The starting design is a nanobody that rests all three binding loops against a DUF2750 domain-containing protein from Acinetobacter.

Target: MLILGKLKNNHTFWNVDYMEVTLDQVRSVFEDVRQNRMTREEASVWAFSVISASDNDSLTLIPNEKKDKVWKGIEFLGGIDLIGIPDGYLFNEEDIIIAMTELI

Starting design: QVQLVESGGGMVQPGGSLRLSCAASGFTSSIPFMSWVRRAPGKGPEWVSTIYRRSGYTSYADSVKGRFTISRDNAKNTLYLQMNSLKPEDTALYYCATKTTVGTGGFDHWGQGTQVTVSS

This is the structural model for those sequences.
């Protein structure tokens, strides 16, 4: 799921934090969290790596016509591990399902 | 380096309105969302609302849906919370908060808060 930069040849001078992120990959991260294949903390780390790639002009979102949905998903995932009140995660299972339906 | 400063709190009668502001500065990277969190006397923090930076999507706690509106002005790096139909139970210290680093699930930058008091 998490995609870090891929070498364009066998040398490291093209190995920057280059990322391509698809809507399907975002959907897969949501499902991995729901199915306990990925922790919320891991999903948040991935989301922040995408944001970092964007800050460094090293991000491509696929498909381009769905980039708003990809961003909605990335931004939600960035906060999916936030702790709410009382002592659980801010977003419960239902909140994650609603986010999947409404955002991506 | 992120600094958050809230303002706009005050005293208001039930049914009244207030608009809170949060000025943000010190950004060195994109911040994916900003939130309002409130703390009523004798209670722990309660999430109120979040707005996502690039998408503009908004989310609200059930207790404030339909009464509160979160918004922002990206040019001024300022977050707003319009609070209408205020009730005594909305009395709290209101903070803006965000997360800038990965970690164990907390907001890592908070303002000092602005007090909202709703009473007759």
């Amino acid at each position: 799921m998490l995609i870090l930069g891929k070498l364009k040849n066998n040398h490291t001078f093209w190995n920057v934090d280059y990322m391509e992120v698809t809507l399907d990959q975002v959907r897969s991260v949501f499902e991995d969290v729901r199915q306990n294949r990925m922790t919320r903390e891991e999903a948040s780390v991935w989301a922040f790596s995408v944001i970092s790639a964007s800050d460094n002009d090293s991000l491509t979102l696929i498909p381009n016509e769905k980039k708003d949905k990809v961003w909605k998903g990335i931004e939600f995932l960035g906060g999916i591990d936030l702790i709410g009140i009382p002592d659980g995660y801010l977003f419960n299972e239902e909140d994650i399902i609603i986010a999947m339906t409404e955002l991506i | 380096q992120v600094q958050l400063v809230e303002s706009g709190g005050g005293m208001v009668q039930p049914g009244g309105s207030l608009r809170l502001s949060c000025a943000a500065s010190g950004f060195t990277s994109s911040i994916p969302f900003m939130s309002w969190v409130r703390r009523a006397p004798g209670k722990g923090p309660e999430w109120v609302s979040t707005i996502y930076r690039r998408s503009g999507y908004t989310s609200y706690a059930d207790s404030v849906k339909g009464r509160f509106t979160i918004s922002r002005d990206n040019a001024k790096n300022t977050l707003y919370l319009q609070m209408n139909s205020l009730k005594p139970e909305d009395t709290a210290l209101y903070y803006c908060a965000t997360k800038t680093t990965v970690g164990t699930g907390g907001f890592d930058h908070w303002g000092q808060g602005t007090q909202v008091t709703v009473s007759s």

Numbering runs sequentially along each chain, not by an antibody scheme. CDR1 lies against target Phe48, Ile51 and Asp55, CDR2 gathers around target Glu75, and CDR3 reaches from target Ser44 to the loop carrying Asp81. All structures and outcomes here are computed, so they are plausible estimates rather than measurements.

Each variant is made from the reference, the best design so far, which is initially the starting design. Replacements are always in the binder.

## Variant 1

Would changing arginine 53 to proline make the binder better?

Result: Probably not; it looks about the same. Either residue only grazes target Glu75, suggesting that this CDR2 arginine's charge contributes little.

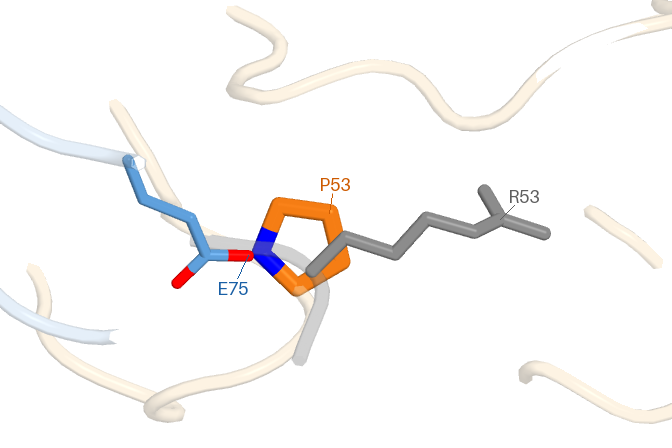
Arginine 53 (gray) to proline (orange), beside target Glu75 (blue). Dashes in these pictures mark polar contacts in a single prediction; the text counts only contacts that most of the models share.

## Variant 2

How does changing tyrosine 52 to valine and threonine 100 to alanine affect the bound state?

Result: Its predicted stability is about the same. Val52 keeps tyrosine's contact with target Glu75 but loses Phe76, while position 100 still just brushes target Phe48. Binder Ser30 loses its hydrogen bonds, Phe33 changes partners and Arg53 gains a salt bridge to target Glu75, so losses and gains may cancel.

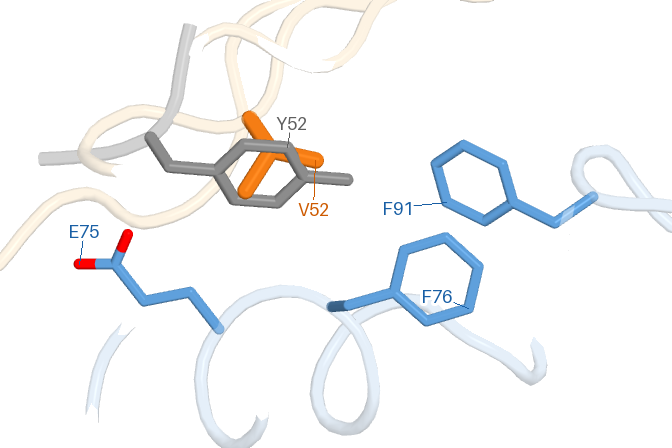
Tyrosine 52 to valine, with target Glu75, Phe76 and Phe91.

## Variant 3

Is serine 29 to glycine harmful or helpful to the complex?

Result: Neither; it is predicted to be roughly neutral. This CDR1 position hardly reaches target Asp55, with or without a side chain.

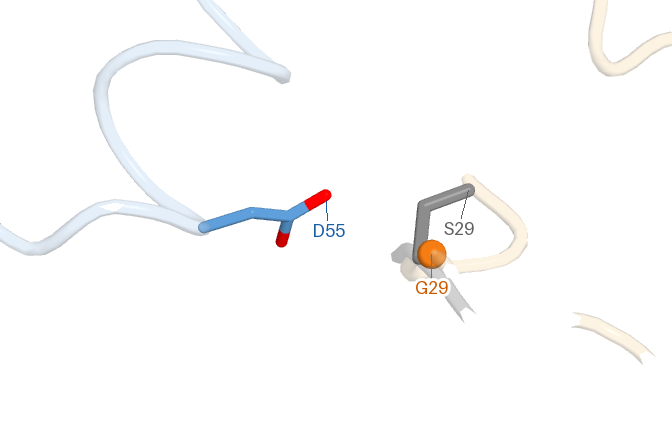
Serine 29 to glycine, near target Asp55.

## Variant 4

What do proline 32 to valine and lysine 99 to histidine do to binding strength?

Result: Predicted binding weakens greatly, and the binder cannot be placed reliably. In the reference, Pro32 lies against target Phe48 and Ile51, while Lys99 forms a salt bridge with target Asp81 and hydrogen bonds with Ser44 and Gly78. Shorter, mostly uncharged histidine may not sustain that network, though either replacement could be responsible.

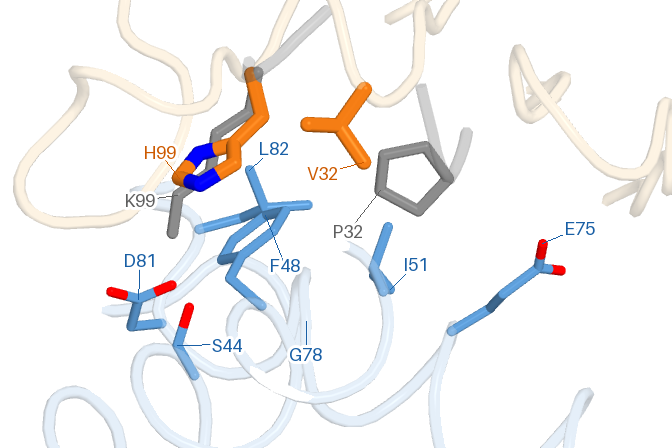
Lysine 99 to histidine and proline 32 to valine, with target Phe48, Ile51 and Asp81.

## Variant 5

Would serine 30 to isoleucine with arginine 54 to glutamine improve the binder?

Result: Probably not; it looks worse, and its placement is uncertain. Isoleucine lacks the hydroxyl that Ser30 offers target Asp55. Glutamine lacks the reach and charge of Arg54, which lies along target Trp71 and Glu75. Either loss could matter.

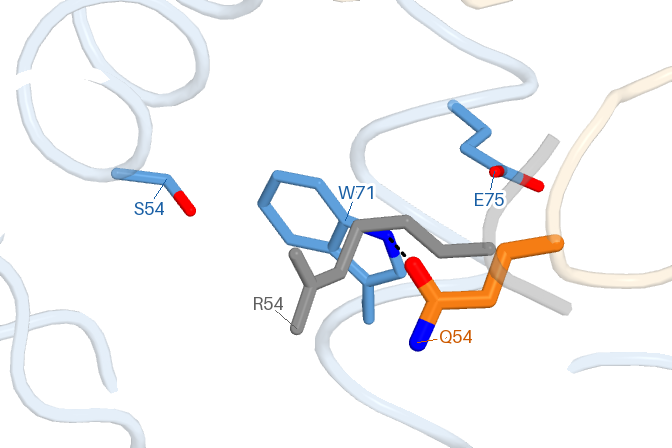
Arginine 54 to glutamine, with target Trp71 and Glu75.

## Variant 6

How does the bound state respond to lysine 99 to tyrosine and valine 102 to leucine?

Result: It is predicted to be destabilised, with no dependable structure to inspect. Tyrosine cannot make lysine's salt bridge to target Asp81, and leucine may crowd the spot where Val102 meets target Val45 and Phe48.

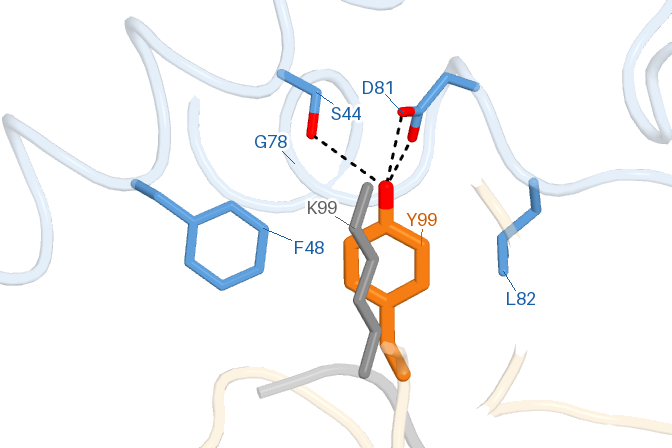
Lysine 99 to tyrosine, with target Ser44, Phe48 and Asp81.

## Variant 7

Do arginine 53 to leucine and lysine 99 to arginine harm or help the complex?

Result: They are predicted to help, and this variant becomes the reference. Where Arg53 only skims target Glu75, Leu53 hydrogen-bonds to it through its backbone. Arg99 keeps lysine's positive charge and its contacts with target Ser44, Phe48, Gly78 and Asp81. The new bond may explain the gain, but neither replacement is tested alone.

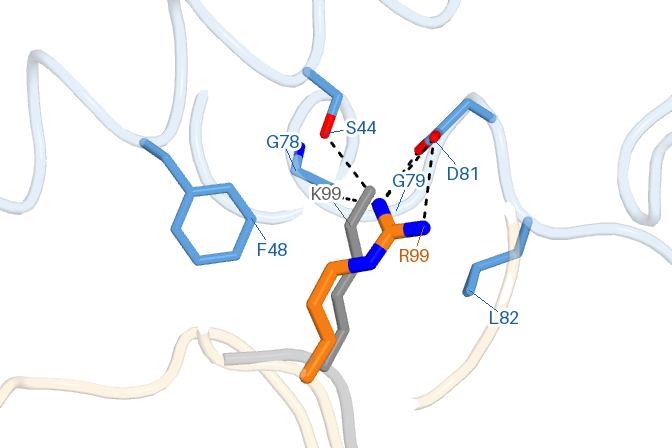
Lysine 99 to arginine, with target Ser44, Phe48, Gly78 and Asp81.

## Variant 8

How does binding strength change with proline 32 to glutamate and arginine 54 to proline?

Result: Computed binding drops sharply, leaving no trustworthy arrangement. Glutamate brings negative charge to where Pro32 meets target Phe48, Ile51 and acidic Glu75. Proline lacks a backbone NH, so it presumably breaks the backbone hydrogen bond from position 54 to target Glu75.

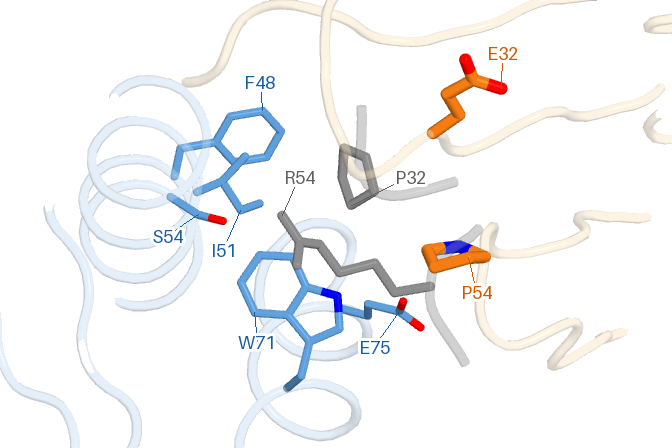
Arginine 54 to proline and proline 32 to glutamate, with target Phe48, Trp71 and Glu75.

## Variant 9

Would tyrosine 52 to lysine plus phenylalanine 107 to leucine make a better binder?

Result: Probably not; it looks far worse, with no clear docking position. Two aromatic rings disappear: Tyr52 from target Glu75 and Phe76, and Phe107 from target Leu82. Since valine at 52 is tolerated in variant 2, the cause may be the added charge or the change at 107.

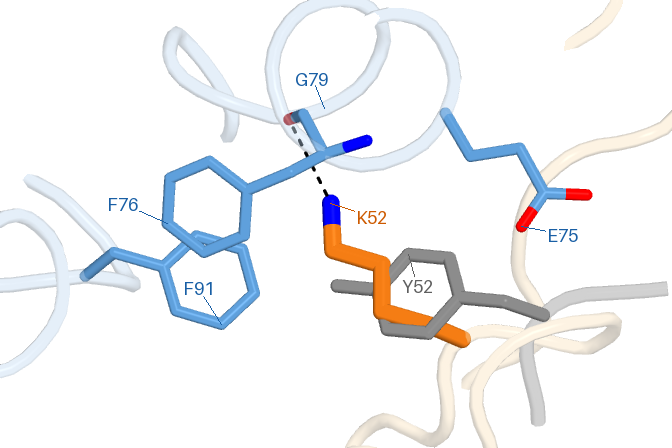
Tyrosine 52 to lysine, with target Glu75, Phe76 and Phe91.

## Variant 10

What do serine 29 to phenylalanine and arginine 99 to lysine do to the bound state?

Result: It is modelled as essentially unaltered. Position 29 stays at the fringe, near target Asp55. Lys99 loses the hydrogen bond to target Gly78 but keeps the Asp81 salt bridge, suggesting that either positive side chain serves.

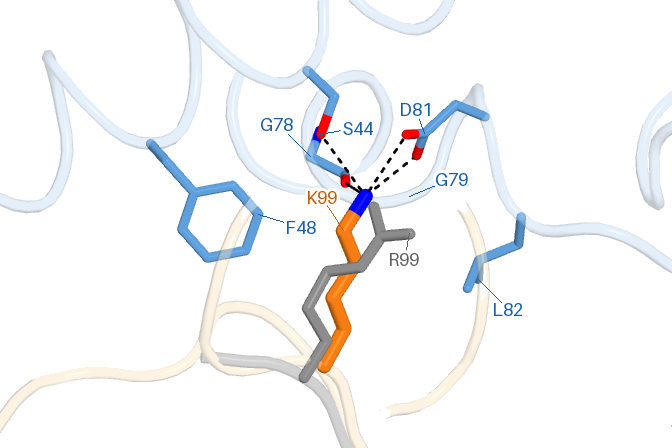
Arginine 99 to lysine, with target Ser44, Gly78 and Asp81.

## Variant 11

Are proline 32 to valine and tyrosine 52 to arginine harmful or helpful?

Result: Very harmful in the prediction, which cannot settle on a complex. Valine may fit less well than proline against target Phe48 and Ile51, while arginine puts a charge where Tyr52 meets nonpolar target Phe76. Their effects cannot be separated.

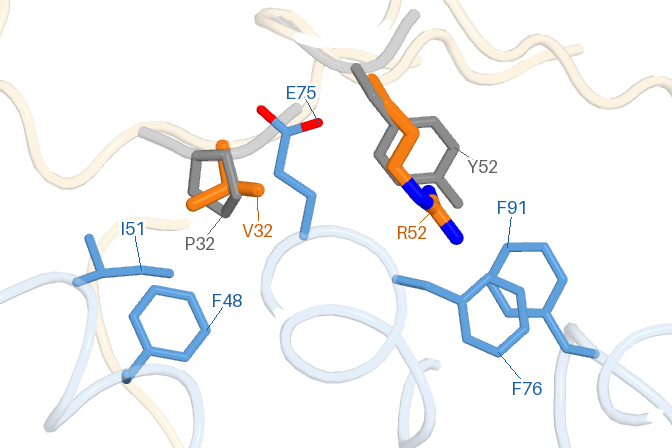
Tyrosine 52 to arginine and proline 32 to valine, with target Phe48, Ile51 and Phe76.

## Variant 12

What is the impact of serine 30 to arginine and tyrosine 57 to asparagine on binding strength?

Result: Predicted binding strength decreases. Despite its complementary charge, Arg30 loses serine's hydrogen bonds to target Asp55. Small, polar Asn57 scarcely reaches target Leu103, which tyrosine rests against. Both losses plausibly contribute.

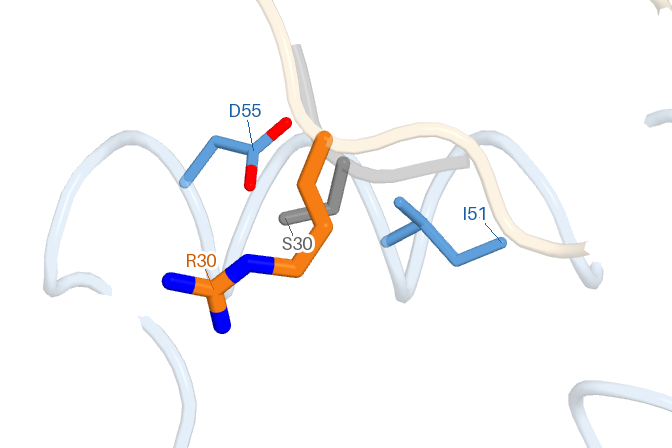
Serine 30 to arginine, with target Ile51 and Asp55.

## Variant 13

Would arginine 54 to proline and phenylalanine 107 to tyrosine improve the binder?

Result: Probably not; it looks much worse, and its position is unresolved. Proline again removes a backbone donor for target Glu75, along with the long side chain beside Trp71. Tyr107 adds a hydroxyl that may suit nonpolar target Leu82 poorly.

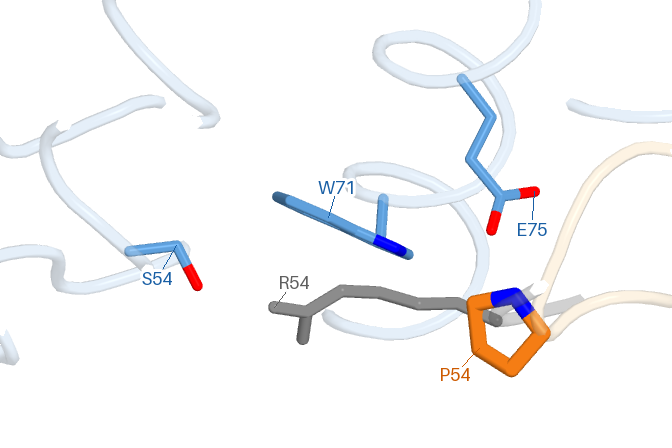
Arginine 54 to proline, with target Trp71 and Glu75.

## Variant 14

How do leucine 53 to glutamine and arginine 99 to valine affect the bound state?

Result: It is computed to be less stable. Gln53 loses the backbone bond to target Glu75. Val99 still meets target Phe48 but gives up Ser44, Gly78 and Asp81, suggesting that nonpolar contact alone cannot replace the polar network.

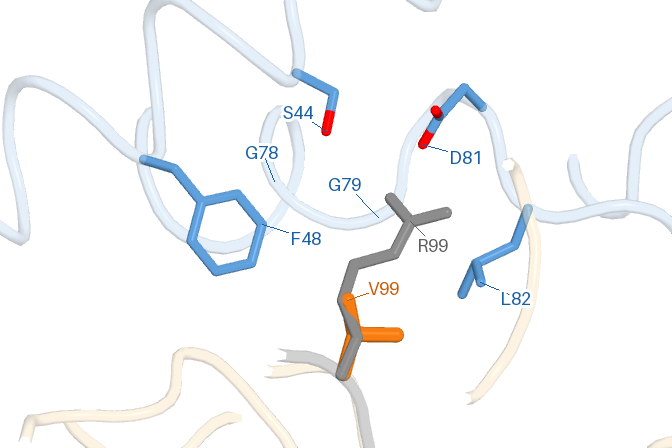
Arginine 99 to valine, with target Ser44, Phe48 and Asp81.

## Variant 15

Do methionine 34 to isoleucine and tyrosine 57 to valine harm or help the complex?

Result: They are expected to help, and both enter the reference. Val57 keeps tyrosine's contact with target Leu103 and adds Lys72, so a compact nonpolar group may fit better. Elsewhere, binder Gly105 gains a backbone bond to target Asp81, while Arg99 loses its bond to target Ser44. Position 34 has no consistent target contact before or after, but could act indirectly.

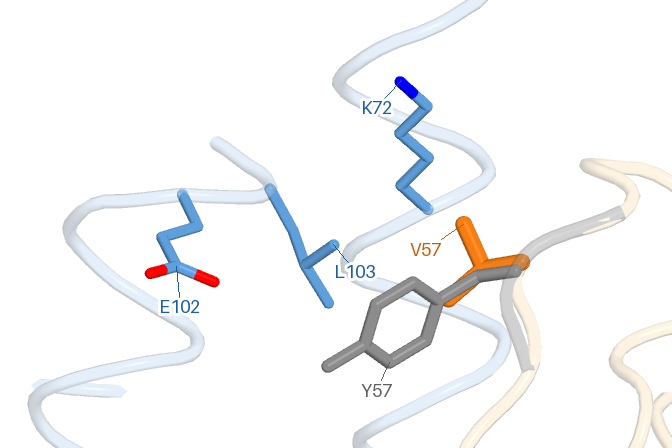
Tyrosine 57 to valine, with target Lys72, Glu102 and Leu103.

## Variant 16

What does valine 102 to proline do to binding strength?

Result: Predicted binding strength rises greatly, making this variant the reference. Proline meets target Ser44, Val45 and Phe48, just as valine does. The difference lies next door: binder Gly103 gains backbone hydrogen bonds to target Ser44 and Asp81, and binder Thr104 also bonds to Asp81. Proline's ring probably holds CDR3 in a shape that presents its backbone to the target.

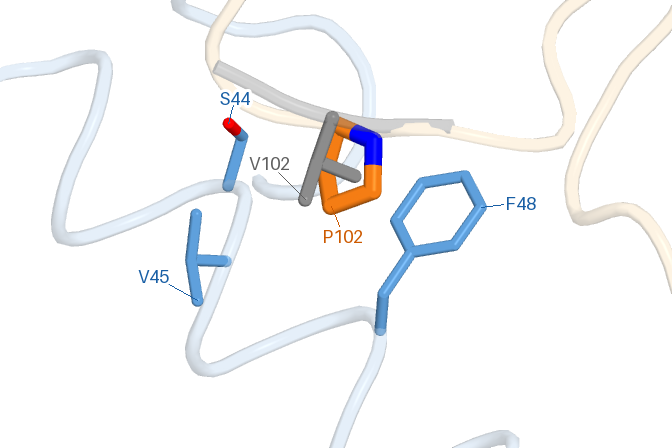
Valine 102 to proline, with target Ser44, Val45 and Phe48.

## Variant 17

Would valine 57 to methionine and proline 102 to phenylalanine make the binder better?

Result: Probably not; it looks worse. Met57 retains valine's partners, but Phe102 trades target Ser44 and Val45 for Gly78. Binder Pro32 loses target Phe48 and Glu75, and binder Tyr52 loses target Phe76, suggesting that added bulk disturbs the other loops.

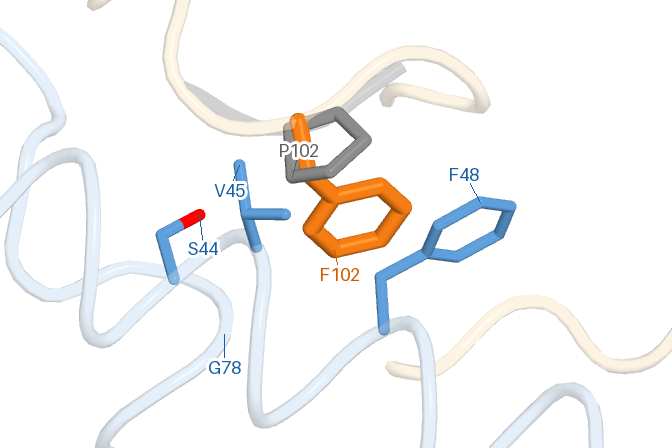
Proline 102 to phenylalanine, with target Ser44, Val45, Phe48 and Gly78.

## What the target wants

Variant 16 ranks highest, with a confidently modelled interface and far better predicted binding than the start. It carries methionine 34 to isoleucine, arginine 53 to leucine, tyrosine 57 to valine, lysine 99 to arginine and valine 102 to proline.

Final design: QVQLVESGGGMVQPGGSLRLSCAASGFTSSIPFISWVRRAPGKGPEWVSTIYLRSGVTSYADSVKGRFTISRDNAKNTLYLQMNSLKPEDTALYYCATRTTPGTGGFDHWGQGTQVTVSS

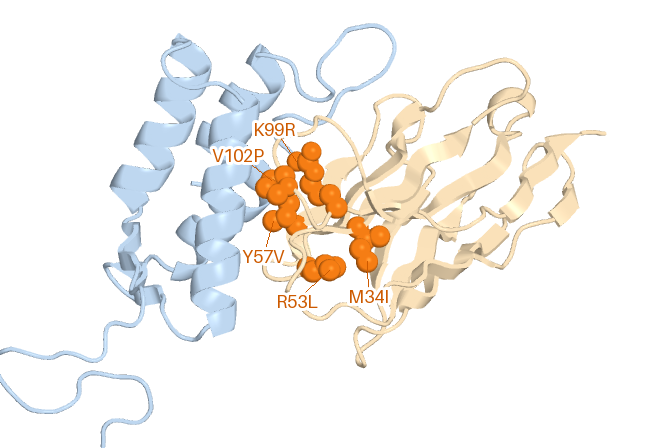
The final complex, with the target pale blue, the binder pale orange and side chains that differ from the start as orange spheres.

The predictions favor a binder that offers hydrogen bonds, often from its backbone, to the target's acidic residues: Ser30 to target Asp55, residues 53 to 55 to target Glu75, and residues 103 to 105 to target Asp81. They also favor a long, positive side chain at 99 and proline at 102, the only replacement that improves the design when tested alone. Around these, they favor keeping binder Pro32 against target Phe48 and Ile51, binder Phe33 and Phe107 against target Leu82, an uncharged residue at 52 and a compact nonpolar one at 57. Position 29 appears permissive.

The predictions disfavor proline at 54, positive charge at 52, loss of charge at 99, extra bulk at 102, and replacing Ser30, Pro32 or Phe107. These cautions all come from paired replacements, so each position's share remains uncertain.